# A helical minibinder against a C-deglycosylation enzyme beta subunit

A surface that mixes exposed aromatic and aliphatic side chains with charges and open backbone poses a double problem: a binder must cover the greasy parts without stranding the polar groups among them. The site studied here, formed by loops and a strand on the beta subunit of a C-deglycosylation enzyme from Intrasporangiaceae, was of this kind. All structures and binding outcomes below came from computation, and none was measured.

Target sequence: MGWELREDALGAAPRGFSLRVGLPWMRSLPLSCVLQLAVTIDGRRLSDTDLRVRLHGLERSLTELAASTEWWFVQDRLVVTGPLDVCHGREHEVEVSMQLLLPYLSAGPGQAAVLPFQLRRRLRLGDSTHPGTFRDVS

Starting binder, 86 residues: HFYKKLSKKEKKLYKIFKNITKDFKETVEEEYKEKYKEFDEEEYEEYKKKKYKKLAKIFKNIAESMGAGNSFFHFVNDELYDEFFQ

The predicted pose of the binder on its target:
């Protein structure tokens, strides 16, 4: 809860918002293990085609995650951007959902576990003006 | 007992959580030794408590996302605590 969406996770971006999301697991995972990523702000779910995801300086669409060779490390923040304006001085209700494929964990014979995660927090615009440029050191 | 009272979905989730807990139990000592030069038993026990607390919060999130009931959380957390610390 706290480490996945820190109080300064929400920011403004040139064409909407930026949102820094921490890995909701205790061990690093490939980006290709992130499934069904969705963002809702103030009850408005962003279209999958409107979301962009940046990690380690490389920006990609949601459909490009499956082919990514990058790892989401436990100290990393995944930067999600989308075309929805956020207001300074106001709290926004932010929800992030995803499924994580855990390839080292069995859900049955020959089957890796896929587990759902829901992150929900009320956030104000953070002081950061450079979304996705810092790495969380924990 | 309590396992028999769980739904089919809850039984599957409990087995997954138990496997995860066992894996972290088997690796937590090595993880501590890699982070710290000297082994201090009191600090190690506190490290384990922090590790389990984070794991339990993650388990709660997963279970809530899957619609499991509150009695499932209390039962499973007691069982997994014993698994991790015994």
């Amino acid at each position: 809860m706290g480490w996945e969406l820190r109080e300064d996770a929400l920011g403004a971006a040139p064409r909407g918002f930026s949102l820094r999301v921490g890995l909701p697991w205790m061990r690093s995972l490939p980006l290709s293990c992130v499934l069904q990523l969705a963002v809702t702000i103030d009850g408005r779910r962003l279209s999958d085609t409107d979301l962009r995801v940046r990690l380690h300086g490389l920006e990609r669409s949601l459909t490009e995650l499956a082919a990514s060779t990058e790892w989401w490390f436990v100290q990393d923040r995944l930067v999600v951007t989308g075309p929805l304006d956020v207001c300074h001085g106001r709290e926004h209700e932010v929800e992030v959902s995803m499924q994580l494929l855990l390839p080292y964990l069995s859900a049955g014979p020959g089957q890796a576990a896929v587990l759902p995660f829901q992150l929900r927090r009320r956030l104000r615009l953070g002081d950061s003006t450079h979304p996705g440029t810092f790495r969380d050191v924990s | 007992h309590f396992y028999k009272k769980l739904s089919k979905k809850e039984k599957k989730l409990y087995k997954i959580f138990k496997n995860i807990t066992k894996d972290f139990k088997e690796t937590v000592e090595e993880e501590y030794k890699e982070k710290y030069k000297e082994f201090d038993e009191e600090e190690y026990e506190e490290y384990k408590k922090k590790k389990y607390k984070k794991l339990a919060k993650i388990f709660k999130n997963i279970a809530e996302s899957m619609g499991a009931g509150n009695s499932f959380f209390h039962f499973v957390n007691d069982e997994l605590y014993d698994e991790f610390f015994q």

The binder met the target with two helices. Helix 1 lay against target Trp25, Met26, Arg27, Leu105 and Leu115, while helix 2 ran from target Trp3, past Trp25 and Met26, to the strand spanning Leu115 to Gln118. At each step, mutations were made in the best binder so far, called the parent, and the variant was compared with it.

## Helix 1 beside target Arg27

In step 1, Lys15 to Arg and Asp23 to Phe, applied to the starting binder, yielded a looser predicted complex. Position 15 had no lasting contact in either form. Phe23 gave up the aspartate's salt bridge with target Arg27 and lay against Arg27, Tyr104 and Leu105, while binder Phe24 reached target Trp25. The added nonpolar contact may not have repaid the lost charge pair.

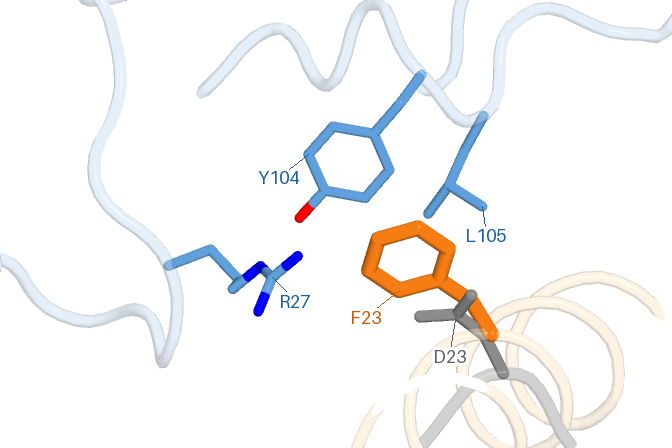
Asp23 to Phe near target Arg27, Tyr104 and Leu105, with the old side chain gray, the new one orange and target residues blue. Here and below, any dashes link polar atoms that lie close in one sampled model; the text follows the consensus of the predictions, so the two can differ.

Following Asn19 to Lys and Asp23 to Phe in step 2, the binder was predicted to hold the target about as tightly as the parent. Phe23 again replaced the salt bridge, resting against target Arg27 and Tyr104. Asn19 had only grazed target Ser106, whereas the longer lysine hydrogen-bonded to its backbone, possibly offsetting that loss. The parent was retained.

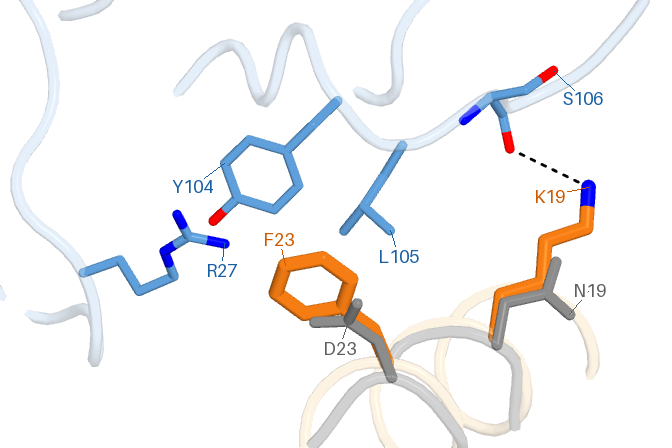
Asp23 to Phe and Asn19 to Lys with target Arg27, Tyr104, Leu105 and Ser106.

## Helix 2 across the loop and strand

In step 3, the variant carrying Ile58 to Ala and Ile62 to Val bound far less tightly than the parent in the model. No reliable pose emerged. Ile58 had covered target Trp3, Trp25 and Met26, and Ile62 had covered Leu115 and Phe117, so shortening both probably hollowed out the hydrophobic center of the interface.

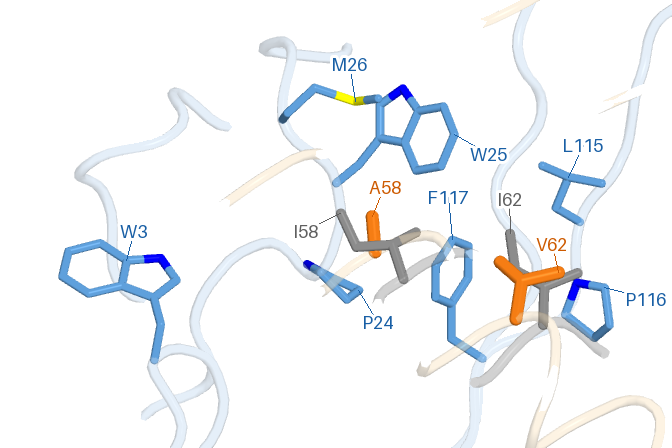
Ile58 to Ala and Ile62 to Val with target Trp3, Trp25, Met26, Leu115 and Phe117.

Step 4 combined Ser7 to Asn, Asp23 to Phe and Lys54 to Arg, and gave a weaker predicted binder. Position 7 stayed clear of the target. Arg54 kept the lysine's contacts with target Trp3 and Met26 and added hydrogen bonds to the backbone of Leu23 and Trp25. However, Phe23 again traded the salt bridge for nonpolar contact, binder Ile58 left target Trp3, and binder Ser65 lost its hydrogen bond to the backbone of target Gln118. These losses may have outweighed the gains.

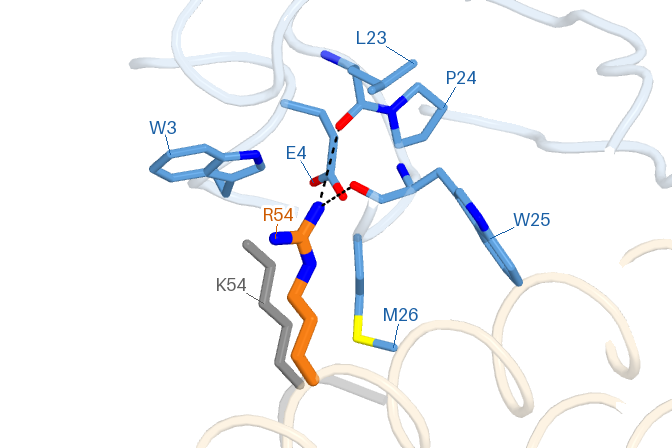
Lys54 to Arg with target Trp3, Glu4, Leu23, Trp25 and Met26.

After Lys54 to Leu, Ile58 to Asp and Ser65 to Leu in step 5, computed binding was much weaker. The variant had no dependable placement. Asp58 would put a charge where isoleucine had met target Trp25 and Met26, and Leu65 would lack the hydroxyl that serine could offer the Gln118 backbone. Either was a plausible cause, and the role of Leu54 was unresolved.

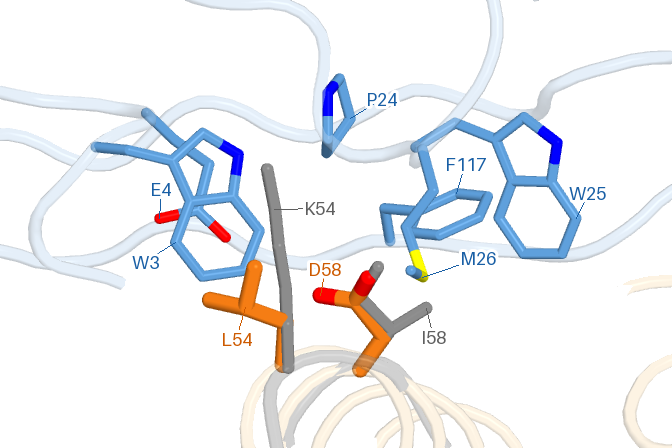
Ile58 to Asp and Lys54 to Leu, laid onto the parent's pose, with target Trp3, Trp25 and Met26.

The complex with Lys51 to Ser and Leu55 to Arg, in step 6, was predicted to be looser than the parent's. Both original residues had touched target Met26. Arg55 still did, but the short Ser51 did not, and binder Phe24 also lost that contact. The methionine was probably left less well enclosed.

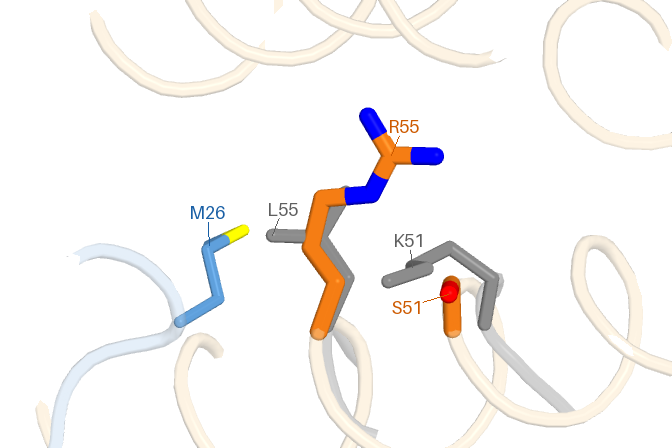
Leu55 to Arg and Lys51 to Ser around target Met26.

In step 7, Ile62 to Val and Ser65 to Tyr yielded a much looser binder in the model. Its position on the target could not be assigned with confidence. Ser65 had sat against target Pro116 while bonding to the Gln118 backbone, a close approach that a tyrosine ring might obstruct. Valine would also offer less surface to target Leu115 and Phe117.

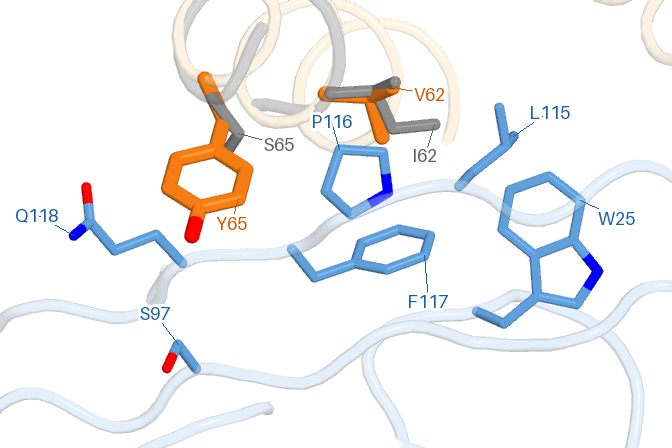
Ile62 to Val and Ser65 to Tyr with target Leu115, Pro116, Phe117 and Gln118.

## The two helices around target Met26 and Pro116

Following Asn19 to Lys and Phe24 to Tyr in step 8, the binder was expected to bind more tightly. Lys19 brushed target Leu105 as well as Ser106, without the hydrogen bond seen in step 2. Tyr24 kept the phenylalanine's contact with target Met26 but not with Arg27. These small shifts did not explain the gain, and neither mutation was tested alone. Both were carried forward in the new parent.

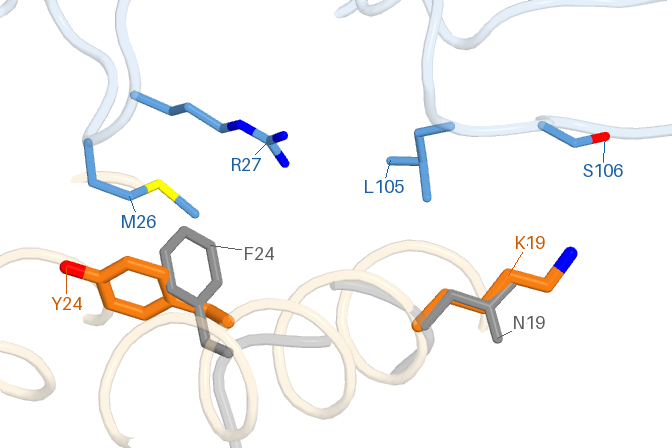
Phe24 to Tyr and Asn19 to Lys with target Met26, Arg27, Leu105 and Ser106.

In step 9, the variant with Ile62 to Leu and Met66 to Leu formed a far weaker modelled complex. Leu62 added target Pro116 to its contacts with Leu115 and Phe117, and Leu66 still met Pro116. Yet binder Asn61 lost its hydrogen bond to the backbone of target Gln118, and Ser65 came away from Pro116. Although the mutations preserved hydrophobicity, their different branching may have shifted the helix on the strand.

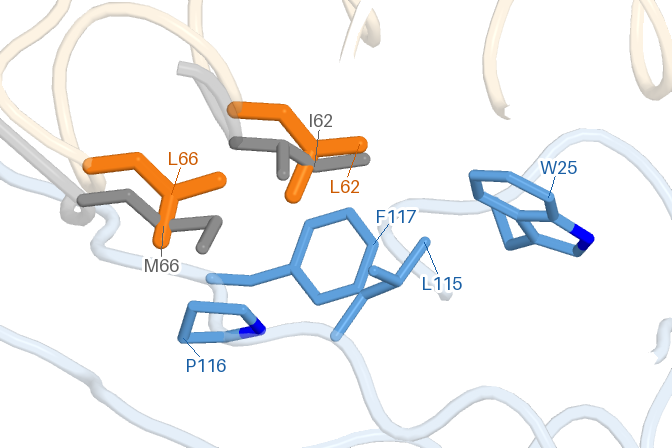
Ile62 to Leu and Met66 to Leu with target Leu115, Pro116 and Phe117.

Ile16 to Val and Lys54 to Ile, applied in step 10, lowered the predicted affinity. Position 16 exchanged a faint contact with target Leu115 for an equally faint one with Leu105. Ile54 kept target Trp3 but lost Met26, suggesting that the shorter, branched side chain lacked the lysine's reach.

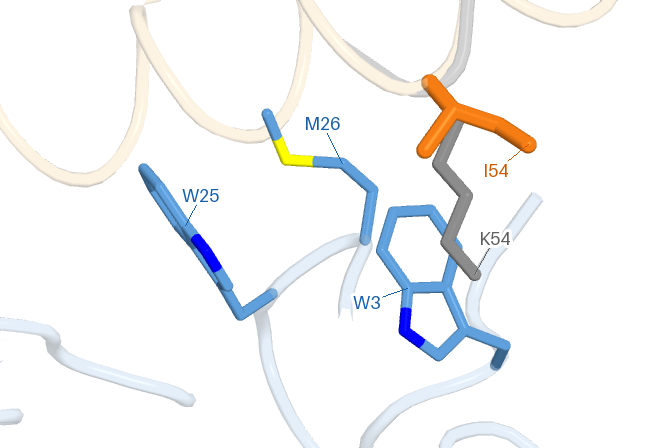
Lys54 to Ile with target Trp3, Trp25 and Met26.

With Leu55 to Trp and Ser65 to Tyr in step 11, the binder was predicted to bind far more weakly. No convincing pose was found. Both mutations put large rings where smaller residues had fitted, against target Met26 and Pro116 respectively. Crowding was a likely explanation, consistent with the earlier Tyr65 variant.

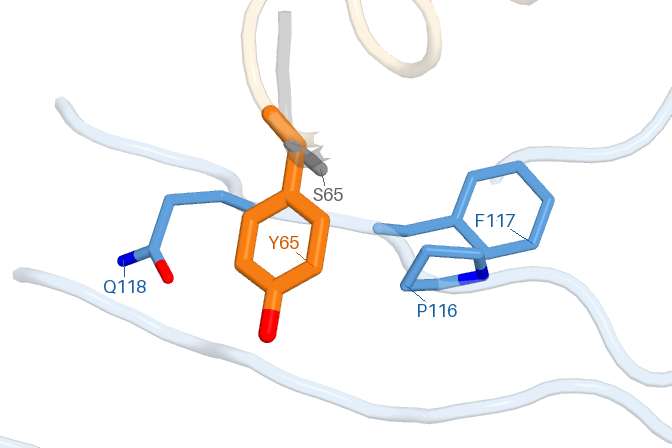
Ser65 to Tyr, laid onto the parent's pose, with target Pro116, Phe117 and Gln118.

In step 12, the complex bearing Lys54 to Arg, Ile58 to Ala and Ile62 to Val was computed to be much looser. Arg54 again bonded to the backbone of target Leu23 and Trp25, and Val62 still reached Leu115 and Phe117, but Ala58 retained only Trp25. Elsewhere, binder Lys57 paired with target Glu4, Tyr24 met Arg27, and Phe59 met Trp25. These peripheral gains apparently could not replace the bulk of the isoleucines.

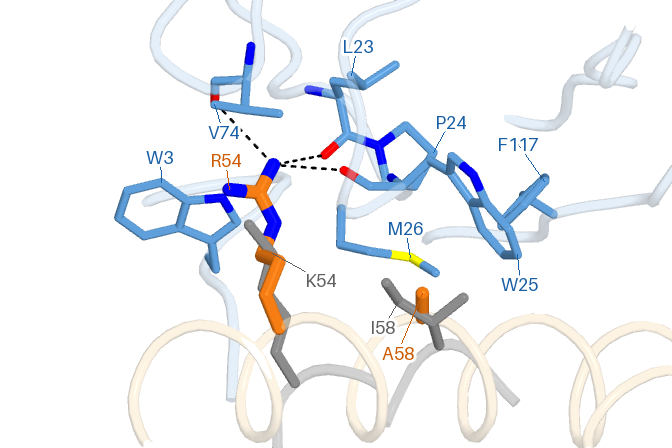
Lys54 to Arg and Ile58 to Ala with target Trp3, Leu23, Trp25 and Met26.

Step 13 introduced Tyr24 to Leu, Leu55 to Tyr and Asn61 to His, yielding a far weaker predicted binder. Leu24 and Tyr55 both kept target Met26, with Tyr55 adding Trp25. Binder Asp23 gained contact with target Tyr104, and Thr27 bonded to Arg27. However, His61 made no lasting contact, and the hydrogen bonds from both positions 61 and 65 to the target Gln118 backbone disappeared. This release of the strand was the likeliest cost.

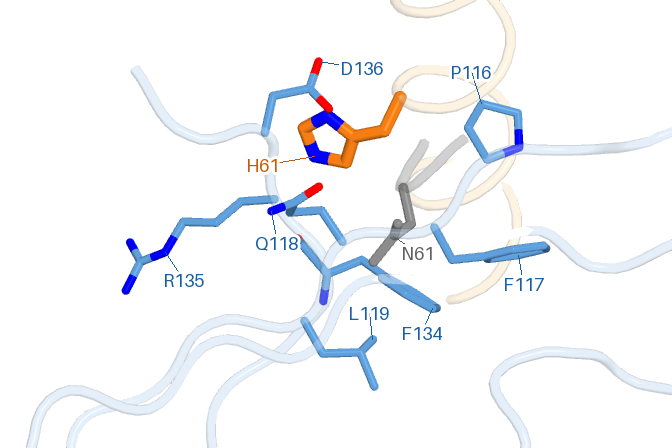
Asn61 to His with target Pro116, Phe117, Gln118 and Leu119.

Following Lys12 to Glu and Ser65 to Asn in step 14, modelled binding fell sharply. Position 12 reversed its charge and lost a marginal contact with target Ala107. Asn65 stayed against target Pro116 but made no hydrogen bond to Gln118, suggesting that this position needed serine's geometry as well as its polarity.

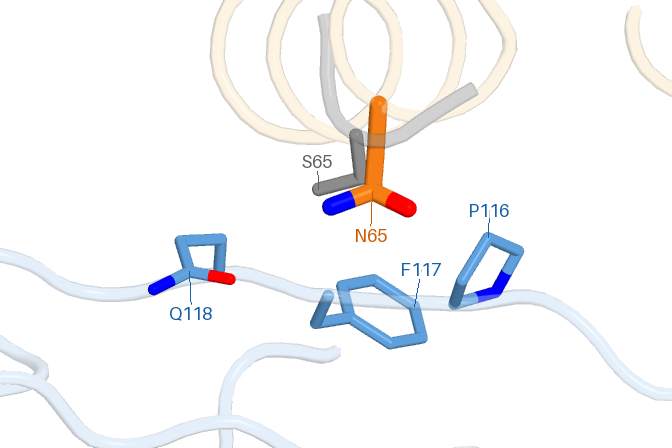
Ser65 to Asn with target Pro116, Phe117 and Gln118.

The step 15 variant, with Ile62 to Val and Ser65 to Asp, was predicted to bind much less tightly than the parent. Its pose was unreliable. Aspartate cannot ordinarily donate a hydrogen bond and would bring a charge close to target Pro116 and the strand backbone, while valine would thin the neighboring hydrophobic contact.

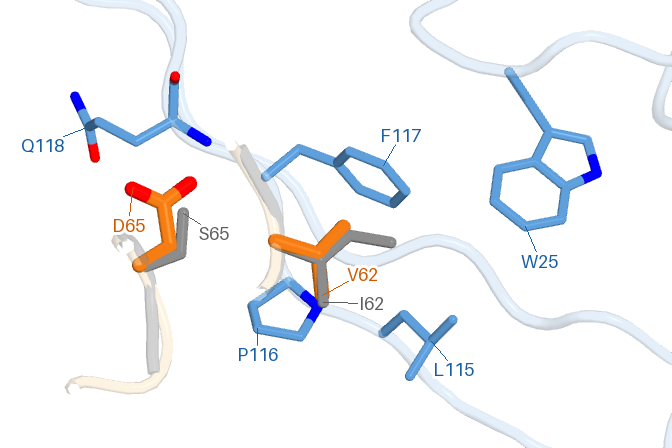
Ser65 to Asp and Ile62 to Val, laid onto the parent's pose, with target Leu115, Pro116, Phe117 and Gln118.

## The target's Leu105 patch and Trp3 corner

In step 16, Ile16 to Leu, Lys54 to Arg and Lys57 to Ala yielded a tighter predicted binder. Leu16 nestled against target Leu105 and Leu115, where isoleucine had only skimmed Leu115. Arg54 kept target Trp3 and gave up Met26, forming a salt bridge with Glu4 and a hydrogen bond to the Leu23 backbone. Positions 57 and 58 lost contact with Trp3, while binder Asn61 gained target Phe117.

Arg54 had also appeared in variants predicted to be weaker, but without this salt bridge. Removing Lys57 may have freed target Glu4 for it, although no mutation could be credited separately. All three passed into the new parent.

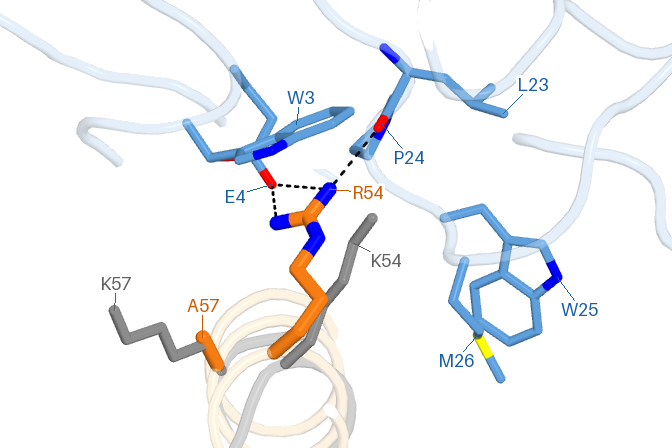
Lys54 to Arg and Lys57 to Ala with target Trp3, Glu4, Leu23 and Met26.

After Leu16 to Ala, Ile20 to Glu and Arg54 to Asp in step 17, the binder was expected to bind far less tightly. The model could not place it reliably. Ala16 would withdraw from target Leu105 and Leu115, Glu20 would bring charge against Trp25 and Leu105, and Asp54 would face the like charge of Glu4. Any of these could have contributed.

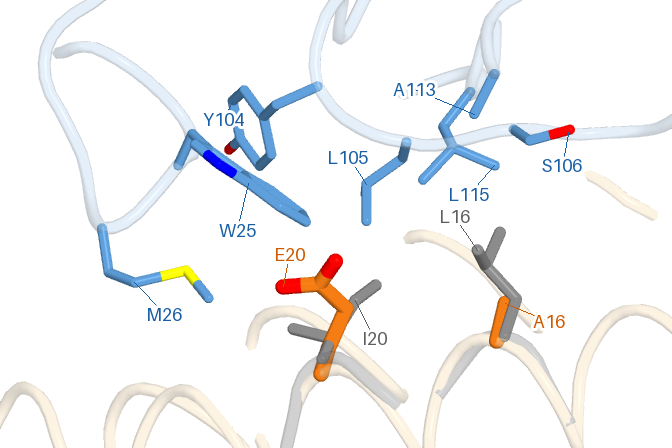
Ile20 to Glu and Leu16 to Ala, laid onto the parent's pose, with target Trp25, Leu105 and Leu115.

In step 18, the complex with Ile20 to Tyr and Arg54 to Thr was much weaker in the prediction. Tyr20 added target Met26 and Tyr104 to its contacts, and binder Ile58 and Phe59 gained Trp3 and Trp25, respectively. Thr54, however, kept only target Trp3, forfeiting the arginine's polar bonds. Binder Leu16, Lys19 and Asn61 also lost target Leu115, Leu105 and Phe117, respectively, perhaps because the larger ring displaced the helices.

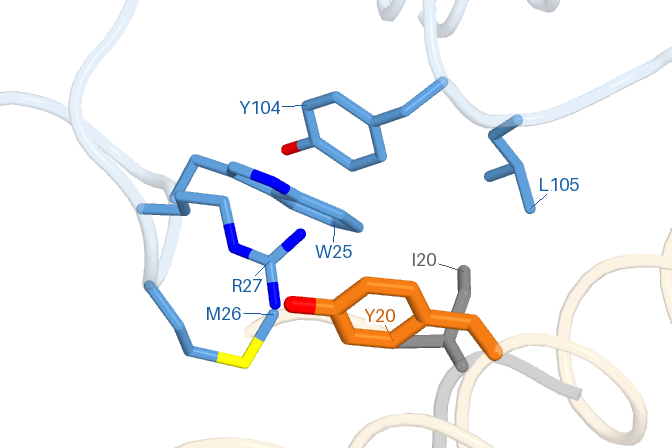
Ile20 to Tyr with target Trp25, Met26, Tyr104 and Leu105.

Asp23 to Phe and Ile62 to Val, applied in step 19, yielded a far looser modelled binder. Asp23 had no persistent contact in this parent, so Phe23 met target Arg27 without breaking a salt bridge. Val62 still touched target Leu115 and Phe117, but binder Lys19 lost Leu105 and Ile58 lost Pro24. Valine's smaller volume was the stronger suspect, since every variant containing it fell steeply, although it was never tested alone.

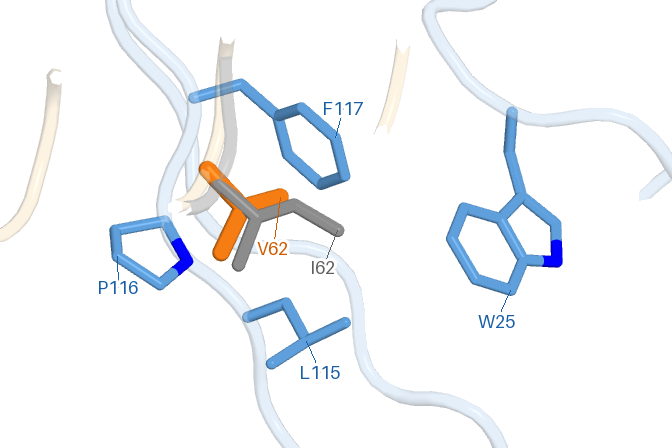
Ile62 to Val with target Trp25, Leu115, Pro116 and Phe117.

## The interface as a whole

The best design was the variant from step 16, carrying Ile16 to Leu, Asn19 to Lys, Phe24 to Tyr, Lys54 to Arg and Lys57 to Ala. It was predicted to bind far more tightly than the starting binder, with a confidently modelled interface.

Final sequence: HFYKKLSKKEKKLYKLFKKITKDYKETVEEEYKEKYKEFDEEEYEEYKKKKYKRLAAIFKNIAESMGAGNSFFHFVNDELYDEFFQ

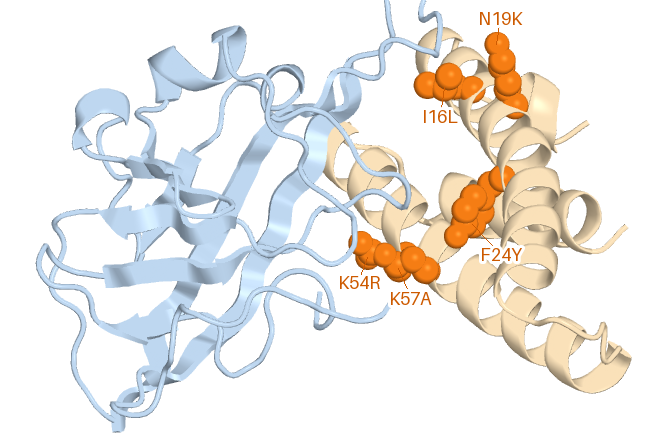
The final complex, with the target pale blue, the binder pale orange and side chains that differ from the start shown as orange spheres.

Because mutations came in groups, the preferences at single positions were inferences. The predictions favored a hydrophobic center of medium-sized aliphatic residues: binder Leu16 and Ile20 around target Leu105, Leu55 and Ile58 over the loop containing Trp25 and Met26, and Ile62 and Met66 along Leu115 to Phe117. Lys19 and Tyr24 were favored together at the rim, beside target Leu105 and Met26.

Polar anchors flanked this center. The predictions favored Asn61 and the small Ser65 for bonding to the backbone of target Gln118, and a long, positive Arg54, accompanied by Ala57, for reaching target Trp3, Glu4 and the Leu23 backbone. They disfavored variants that shrank or charged the hydrophobic center, reshaped Ile62, placed large rings at positions 20, 55 or 65, or otherwise replaced Asn61 or Ser65. Phenylalanine at position 23 brought no predicted benefit, and added contact generally did not help when the backbone hydrogen bonds were lost.